Side-chain substitutions in a minibinder against an Amycolatopsis response regulator

The target is a response regulator from Amycolatopsis, possibly a single domain of it.

Target sequence: MNVLLFGRNPATVSRVTAALSAAGFAADGVASEEAALSRLGVVDALVLGAGVVGPLRERLTAAAARHGVRWVQGPHILPERDALEYVRTEILPRLKSAQR

Starting minibinder sequence: MSQKEIEEIFRRFWKELAREFKEFVEEAKKLETKEEKLALFYRFRGFIFKEFDKASKNVPKKERKEKFNELDNFFEDVRWTVKYEPEVFSPPQ

Folding the sequences together gives this model.
């Protein structure tokens, strides 16, 4: 499964993207709307960071729908939390639910 | 200051922040309006920035700036959530 992570915080995006890859996904992560939009055509799923809300989320989710890409949104992750634990506990269950 | 000592300072700081953030969320849930939740958020952020300054005062400027940017970006994400989805900080419906 090819997964695109989009979030506002580059350090968090980097950590969580690495954790998604360690969990077995073909993962890429970006911190700009332009970069996310350019990649939606080649991914199976979009993962949004917790701070992607309001008009930004509306634009990204509308674009995802146009490409037939399902999306999920993760909760806030603090710097001290292990990113692999976060992915396994918060992101994978959401991705599995969205596949339905 | 050694890299190990710097890492321990921020490990303790982030652990305390996690506890304080849970408290912020529970207090924000008691408030009725977005404006009340935003006011609480800014008081919370101000308190944590002050605690960051205390904890990091002897950390070299480069490492301190990097960690502050992580903290500031975390709070910016939370601020966006309070602004656009204050119901995340409300009792479940």
């Amino acid at each position: 499964m090819n997964v695109l992570l989009f979030g506002r915080n580059p350090a968090t995006v980097s950590r969580v993207t690495a954790a998604l890859s360690a969990a077995g996904f073909a993962a890429d992560g970006v911190a700009s709307e332009e970069a996310a939009l350019s990649r939606l055509g080649v991914v199976d799923a979009l993962v949004l960071g917790a701070g992607v809300v309001g008009p930004l989320r509306e634009r990204l989710t509308a674009a995802a729908a146009r490409h037939g890409v399902r999306w999920v949104q993760g909760p806030h992750i603090l710097p001290e939390r292990d990113a692999l634990e976060y992915v396994r506990t918060e992101i994978l269950p959401r991705l599995k639910s969205a596949q339905r | 200051m050694s890299q190990k000592e710097i890492e321990e300072i921020f490990r303790r700081f982030w652990k305390e922040l996690a506890r304080e953030f849970k408290e912020f969320v529970e207090e924000a849930k008691k408030l009725e309006t977005k404006e009340e939740k935003l006011a609480l958020f800014y008081r919370f952020r101000g308190f944590i920035f002050k605690e960051f300054d205390k904890a990091s005062k002897n950390v070299p400027k480069k490492e301190r700036k990097e960690k502050f940017n992580e903290l500031d970006n975390f709070f910016e994400d939370v601020r966006w959530t309070v602004k656009y989805e204050p119901e995340v900080f409300s009792p479940p419906q």

Every structure and binding outcome here is a computed prediction, and none comes from a measurement.

Problem. Asp77, on the binder's third helix, rests against the target's Gly51. What happens if we change Asp77 to His?

Solution. The mutant underperforms badly in silico, so the starting design remains the parent sequence, the best so far and the base for the next substitution. No reliable binding pose emerges. A bulky ring may fit poorly so near the target's backbone, and the lost negative charge may also matter.

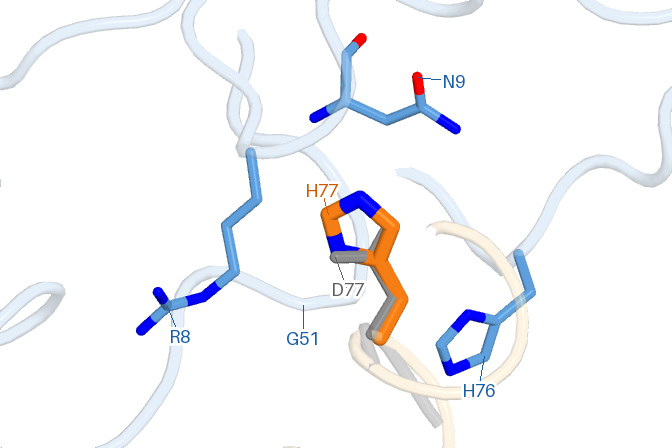
Asp77 to His, laid onto the parent's pose, with the old side chain in gray, the new one in orange and the target's Arg8, Asn9, Gly51 and His76 in blue. Throughout, dashed lines are the polar contacts of just the one model drawn; the discussion ignores those that don't recur across predictions.

Problem. One turn along that helix, Thr81 hydrogen bonds to the target's His76 and to the backbone of its Ala50. How does Thr81 to His fare?

Solution. It is expected to reduce affinity and is set aside. The binder cannot be placed with confidence. Histidine can form hydrogen bonds too, but probably not with the geometry of threonine's short hydroxyl-bearing side chain.

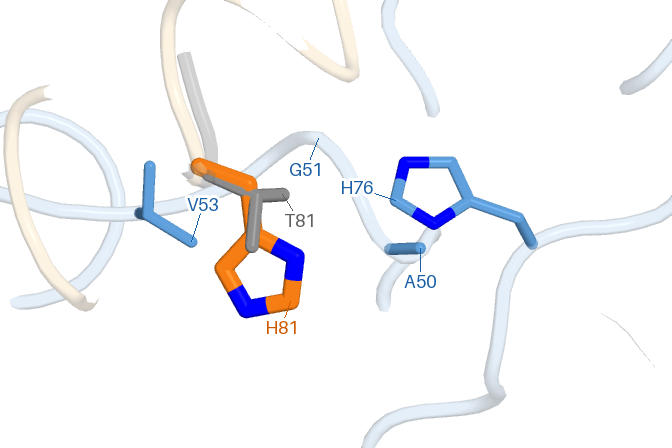
Thr81 to His beside the target's Ala50, Gly51, Val53 and His76.

Problem. Asn73, also on the binder's third helix, lies against the target's Asn9. What does Asn73 to His do?

Solution. Predicted affinity is about the same, and the parent sequence stays. Histidine keeps the Asn9 contact, while binder Glu70 comes to rest on target Pro79. This simple contact with Asn9 seems not to require an amide.

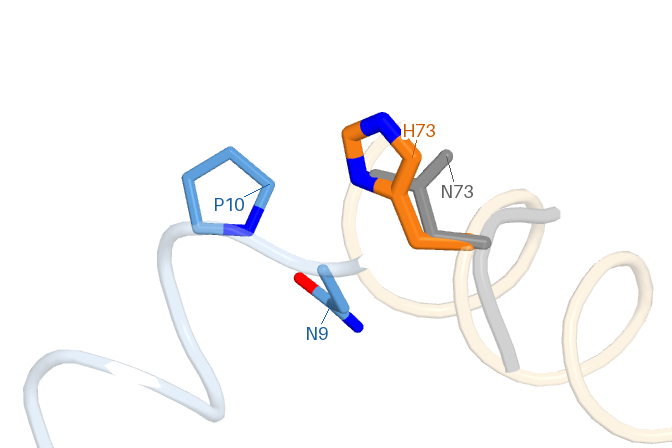
Asn73 to His with the target's Asn9 and Pro10.

Problem. Return to binder Thr81 and its hydrogen bonds to the target's Ala50 and His76. What follows from Thr81 to Ala?

Solution. This mutant underperforms in silico and is dropped. Its pose is too uncertain to interpret, but alanine has no hydroxyl, so losing those bonds is a likely cause.

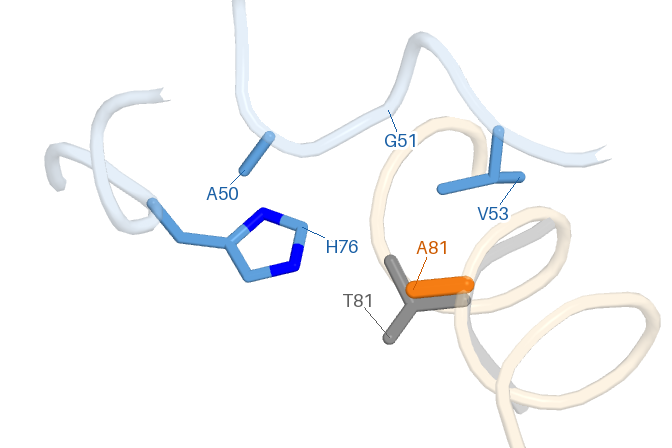
Thr81 to Ala near the target's Ala50, Gly51, Val53 and His76.

Problem. On the binder's first helix, Phe21 only grazes the target's Leu78. What would you expect of Phe21 to Trp?

Solution. The substitution is expected to enhance affinity greatly, and the mutant becomes the parent sequence. Trp21 packs against Leu78, which binder Leu17 no longer does. Binder Asp77 gains a hydrogen bond to target His76, and binder Glu70 meets target Pro79. The larger indole ring probably spans a gap that phenylalanine leaves open, burying more of the target's nonpolar loop.

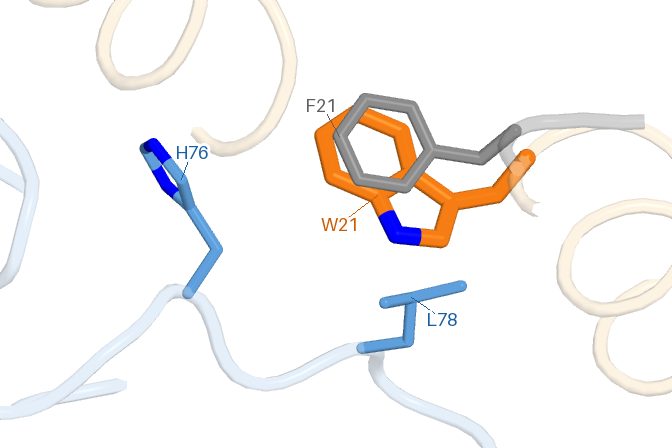
Phe21 to Trp with the target's His76 and Leu78.

Problem. Val78, on the binder's third helix, sits against the target's His76. How does Val78 to His compare?

Solution. It underperforms by a wide margin in silico, and valine stays. There is no trustworthy pose to inspect, though the space beside His76 plausibly suits a small nonpolar group better than a larger polar one.

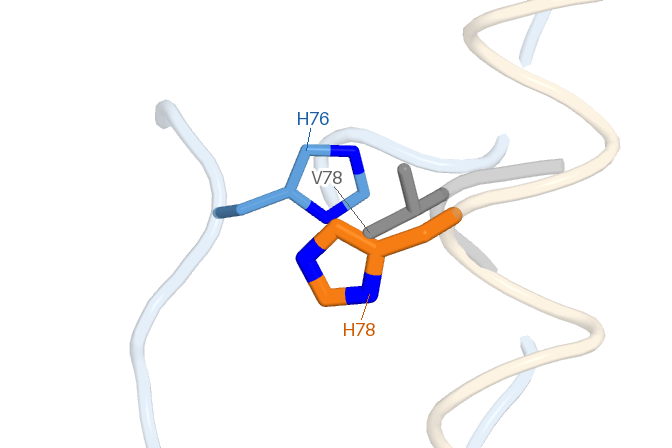
Val78 to His next to the target's His76.

Problem. Trp80, on the same binder helix, leans on the target's Arg8. What is the effect of Trp80 to Leu?

Solution. The mutant outperforms the parent sequence in silico and replaces it. Leu80 still touches Arg8. Binder Asp77 now forms a salt bridge with that arginine and packs against target Gly51, giving up a hydrogen bond to the glycine's backbone. Binder Leu17 regains target Leu78, while binder Ala18 and Glu70 lose target Glu80 and Pro79, respectively. The smaller side chain may give Arg8 room to pair with the aspartate.

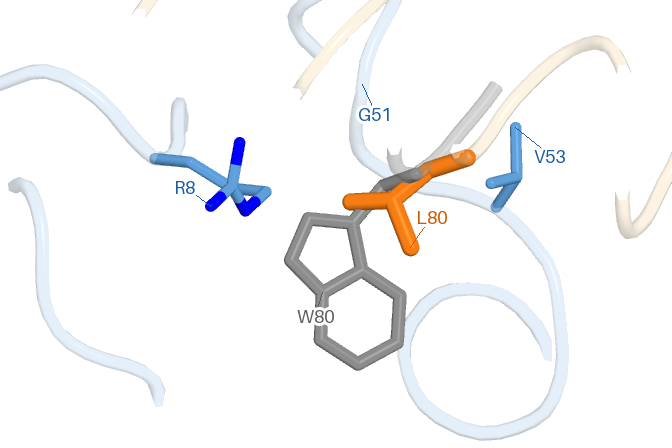
Trp80 to Leu with the target's Arg8, Gly51 and Val53.

Problem. The binder now has Leu80 against the target's Arg8. What if we change Leu80 to Arg?

Solution. This is expected to reduce affinity sharply, so leucine is kept. The new arginine still touches Arg8, putting like charges close together, and the salt bridge from binder Asp77 disappears. Repulsion and the lost pairing probably outweigh an added contact between binder Glu85 and target Val53.

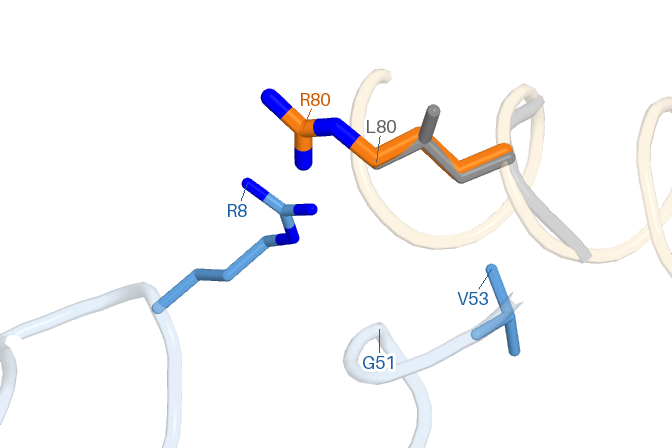
Leu80 to Arg with the target's Arg8, Gly51 and Val53.

Problem. In the current parent sequence, Thr81 packs against target His76 and hydrogen bonds to both it and the target's Ala50 backbone. Where does Thr81 to Leu land?

Solution. It underperforms severely in silico and is discarded. Leucine touches His76 but makes neither hydrogen bond. Binder Val78 loses His76, binder Leu17 shifts from target Leu78 to Pro79, and binder Ala18 and Glu70 pick up target Glu80 and Ala11. Taken with the histidine and alanine mutants, this suggests that the site needs a precisely placed hydroxyl.

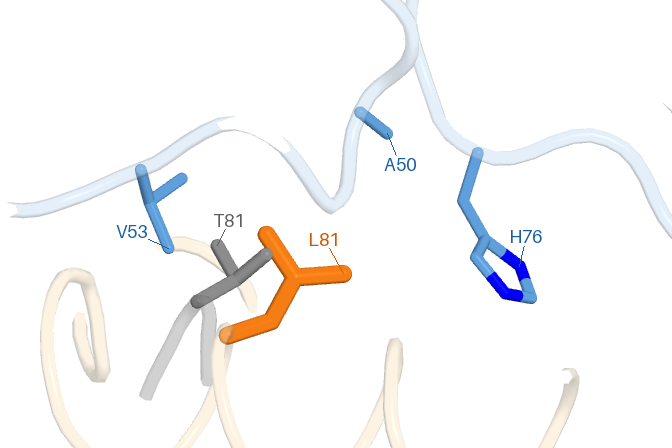
Thr81 to Leu beside the target's Ala50, Val53 and His76.

Problem. Binder Val78 offers the target's His76 a nonpolar surface. What comes of Val78 to Gln?

Solution. Glutamine is expected to reduce affinity greatly and is not adopted. It touches His76 and even hydrogen bonds to it, and binder Pro92 reaches target Leu78. However, binder Trp21 loses Leu78, and binder Thr81 loses its bond to target Ala50. As with histidine, a larger polar residue seems to fit poorly, and here its new bond apparently comes at the expense of more valuable contacts.

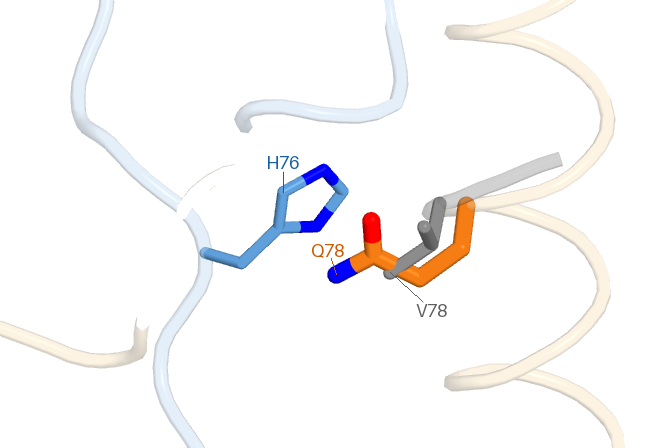
Val78 to Gln next to the target's His76.

Problem. Gln3, early in the binder's first helix, has no lasting contact with the target. Does Gln3 to Glu change the prediction?

Solution. The mutant performs about the same in silico, and the parent sequence is retained. Glutamate finds no steady partner either, so its charge is probably too remote to matter.

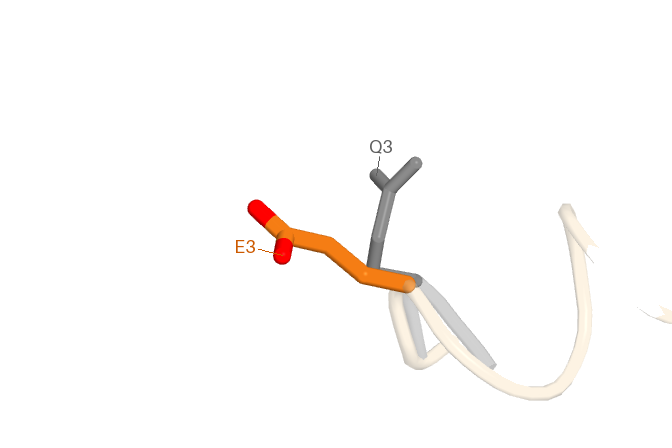
Gln3 to Glu, with no target residue near enough to draw.

Problem. Glu76, on the binder's third helix, just brushes the target's Arg8. What does Glu76 to Asp bring?

Solution. Expected affinity is essentially unchanged, so glutamate remains. Asp76 does form a salt bridge with Arg8, and the contacts alone do not explain why it brings no benefit. Perhaps a second acid adds little when binder Asp77 already pairs with that arginine.

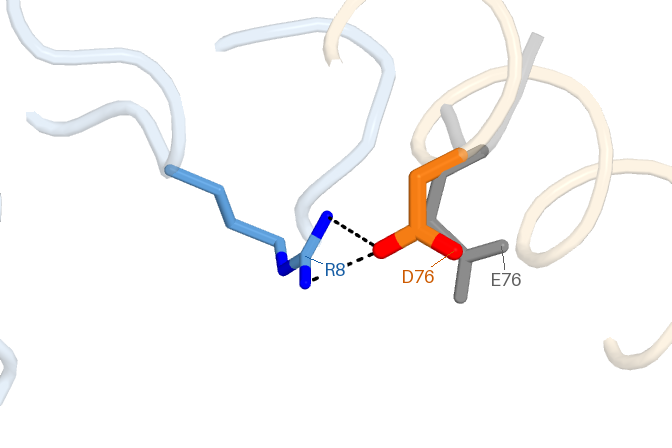
Glu76 to Asp with the target's Arg8.

Problem. In the loop after the binder's third helix, Glu85 makes a salt bridge with the target's Arg57. How about Glu85 to Tyr?

Solution. The two come out roughly level in silico, and the substitution is not carried forward. Tyrosine lies against the target's Val53 and Arg57, and that packing may offset the lost charge pair.

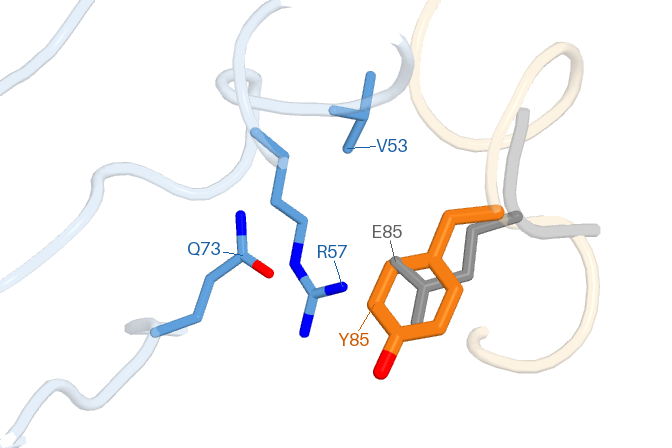
Glu85 to Tyr among the target's Val53, Arg57 and Gln73.

Problem. Glu70, on the binder's third helix, makes only glancing contact with the target's Pro79. What do you predict for Glu70 to Leu?

Solution. Leucine is expected to enhance affinity, and this mutant becomes the parent sequence. Leu70 settles against Pro79. A proline ring is largely nonpolar, so a hydrocarbon side chain probably suits it better than a carboxylate that prefers water.

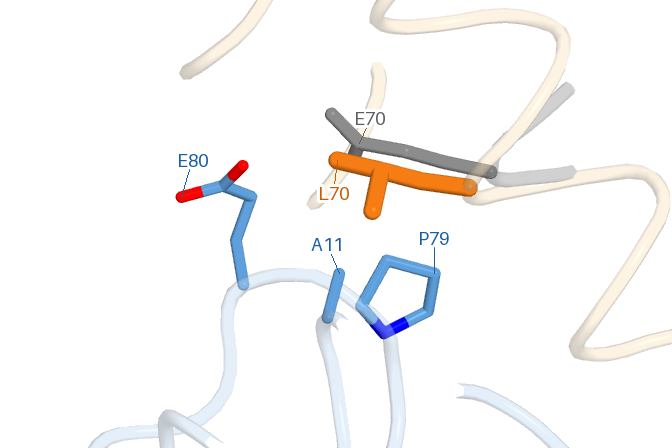
Glu70 to Leu with the target's Ala11, Pro79 and Glu80.

Problem. Binder Trp21 now covers both His76 and Leu78 of the target. What happens with Trp21 to Tyr?

Solution. The mutant underperforms in silico, so tryptophan is kept. Tyrosine holds on to Leu78 but no longer packs against His76. Together with the phenylalanine result, this suggests that a single ring covers too little of the loop.

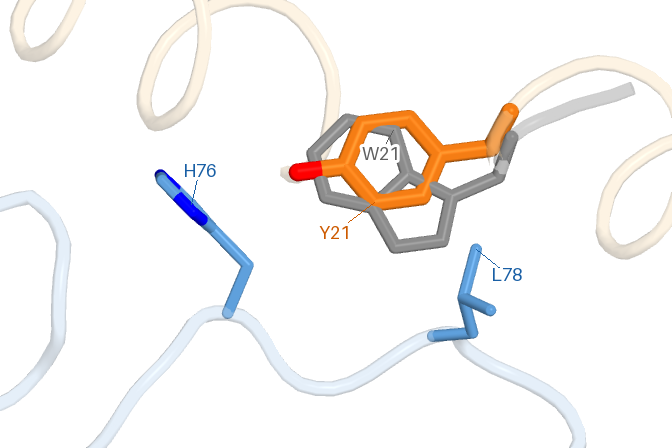
Trp21 to Tyr with the target's His76 and Leu78.

Problem. Glu16, on the binder's first helix, makes no consistent contact with the target. How does Glu16 to Leu perform?

Solution. Predicted affinity hardly moves, and the parent sequence stands. Leucine does not engage the target either. The same exchange helps at binder position 70, presumably because there it has a nonpolar partner to bury.

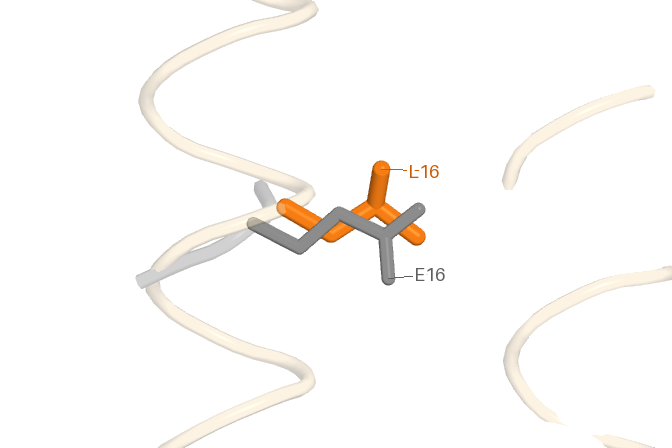
Glu16 to Leu, with no target residue close enough to show.

Problem. Phe74, on the binder's third helix, nestles against the target's Ile77, Leu78 and Pro79. What is the result of Phe74 to Tyr?

Solution. It is expected to reduce affinity substantially, and phenylalanine stays. The tyrosine touches the target's His76, Ile77 and Leu78 but leaves Pro79, and binder Trp21 loses His76. The added hydroxyl may be hard to accommodate in this snug, mostly nonpolar site, displacing the ring and its neighbor.

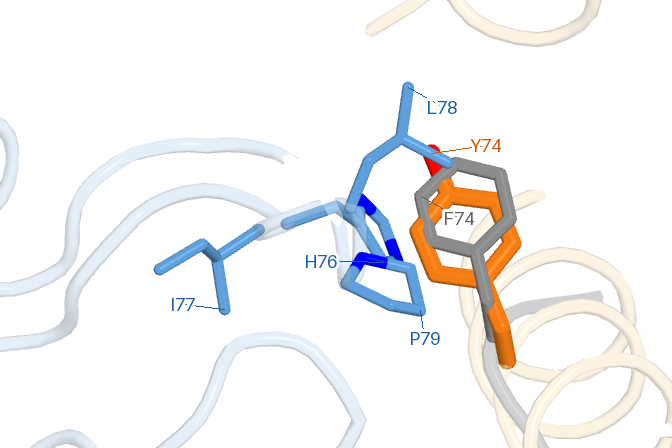
Phe74 to Tyr against the target's His76, Ile77, Leu78 and Pro79.

The best design of the series carries Phe21 to Trp, Glu70 to Leu and Trp80 to Leu. It far outperforms the starting design in silico, and its interface is predicted with confidence.

Final sequence: MSQKEIEEIFRRFWKELAREWKEFVEEAKKLETKEEKLALFYRFRGFIFKEFDKASKNVPKKERKEKFNLLDNFFEDVRLTVKYEPEVFSPPQ

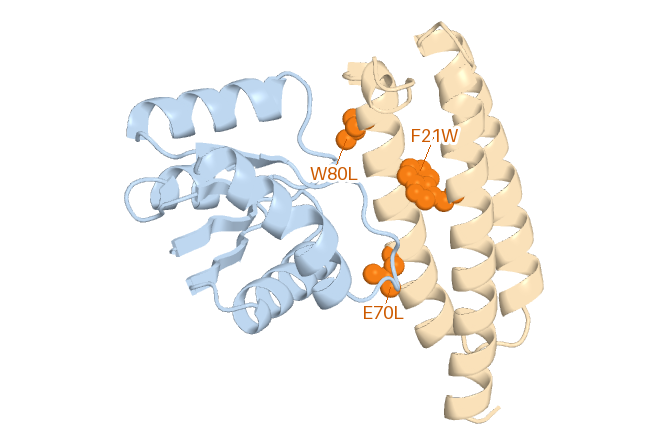
The whole final complex, with the target in pale blue, the binder in pale orange and the side chains that differ from the start as orange spheres.

What, then, does this target want from a binder? The predictions favor nonpolar cover for its loop from His76 to Pro79. The binder supplies this with a broad tryptophan at position 21, leucine at 70, phenylalanine at 74 and a compact valine at 78. Binder Trp14 and Leu17 extend that cover, binder Lys67 pairs with target Glu80, and binder Tyr84 lies across target Val53, Gly54 and Pro55, although no mutant tests these positions.

For the polar contacts, the predictions favor threonine at binder position 81, bonding to the target's Ala50 backbone and His76, and aspartate at 77, pairing with target Arg8 and bonding to target Asn9. Leucine at binder position 80 appears to leave room for that salt bridge. Binder positions 73, 76 and 85 tolerate the alternatives tried, as do 3 and 16, which lack steady target contacts.

On the binder, the predictions argue against a positive charge at 80, histidine at 77, larger polar residues at 78, a hydroxyl on the ring at 74, a smaller aromatic at 21, and giving up the threonine at 81.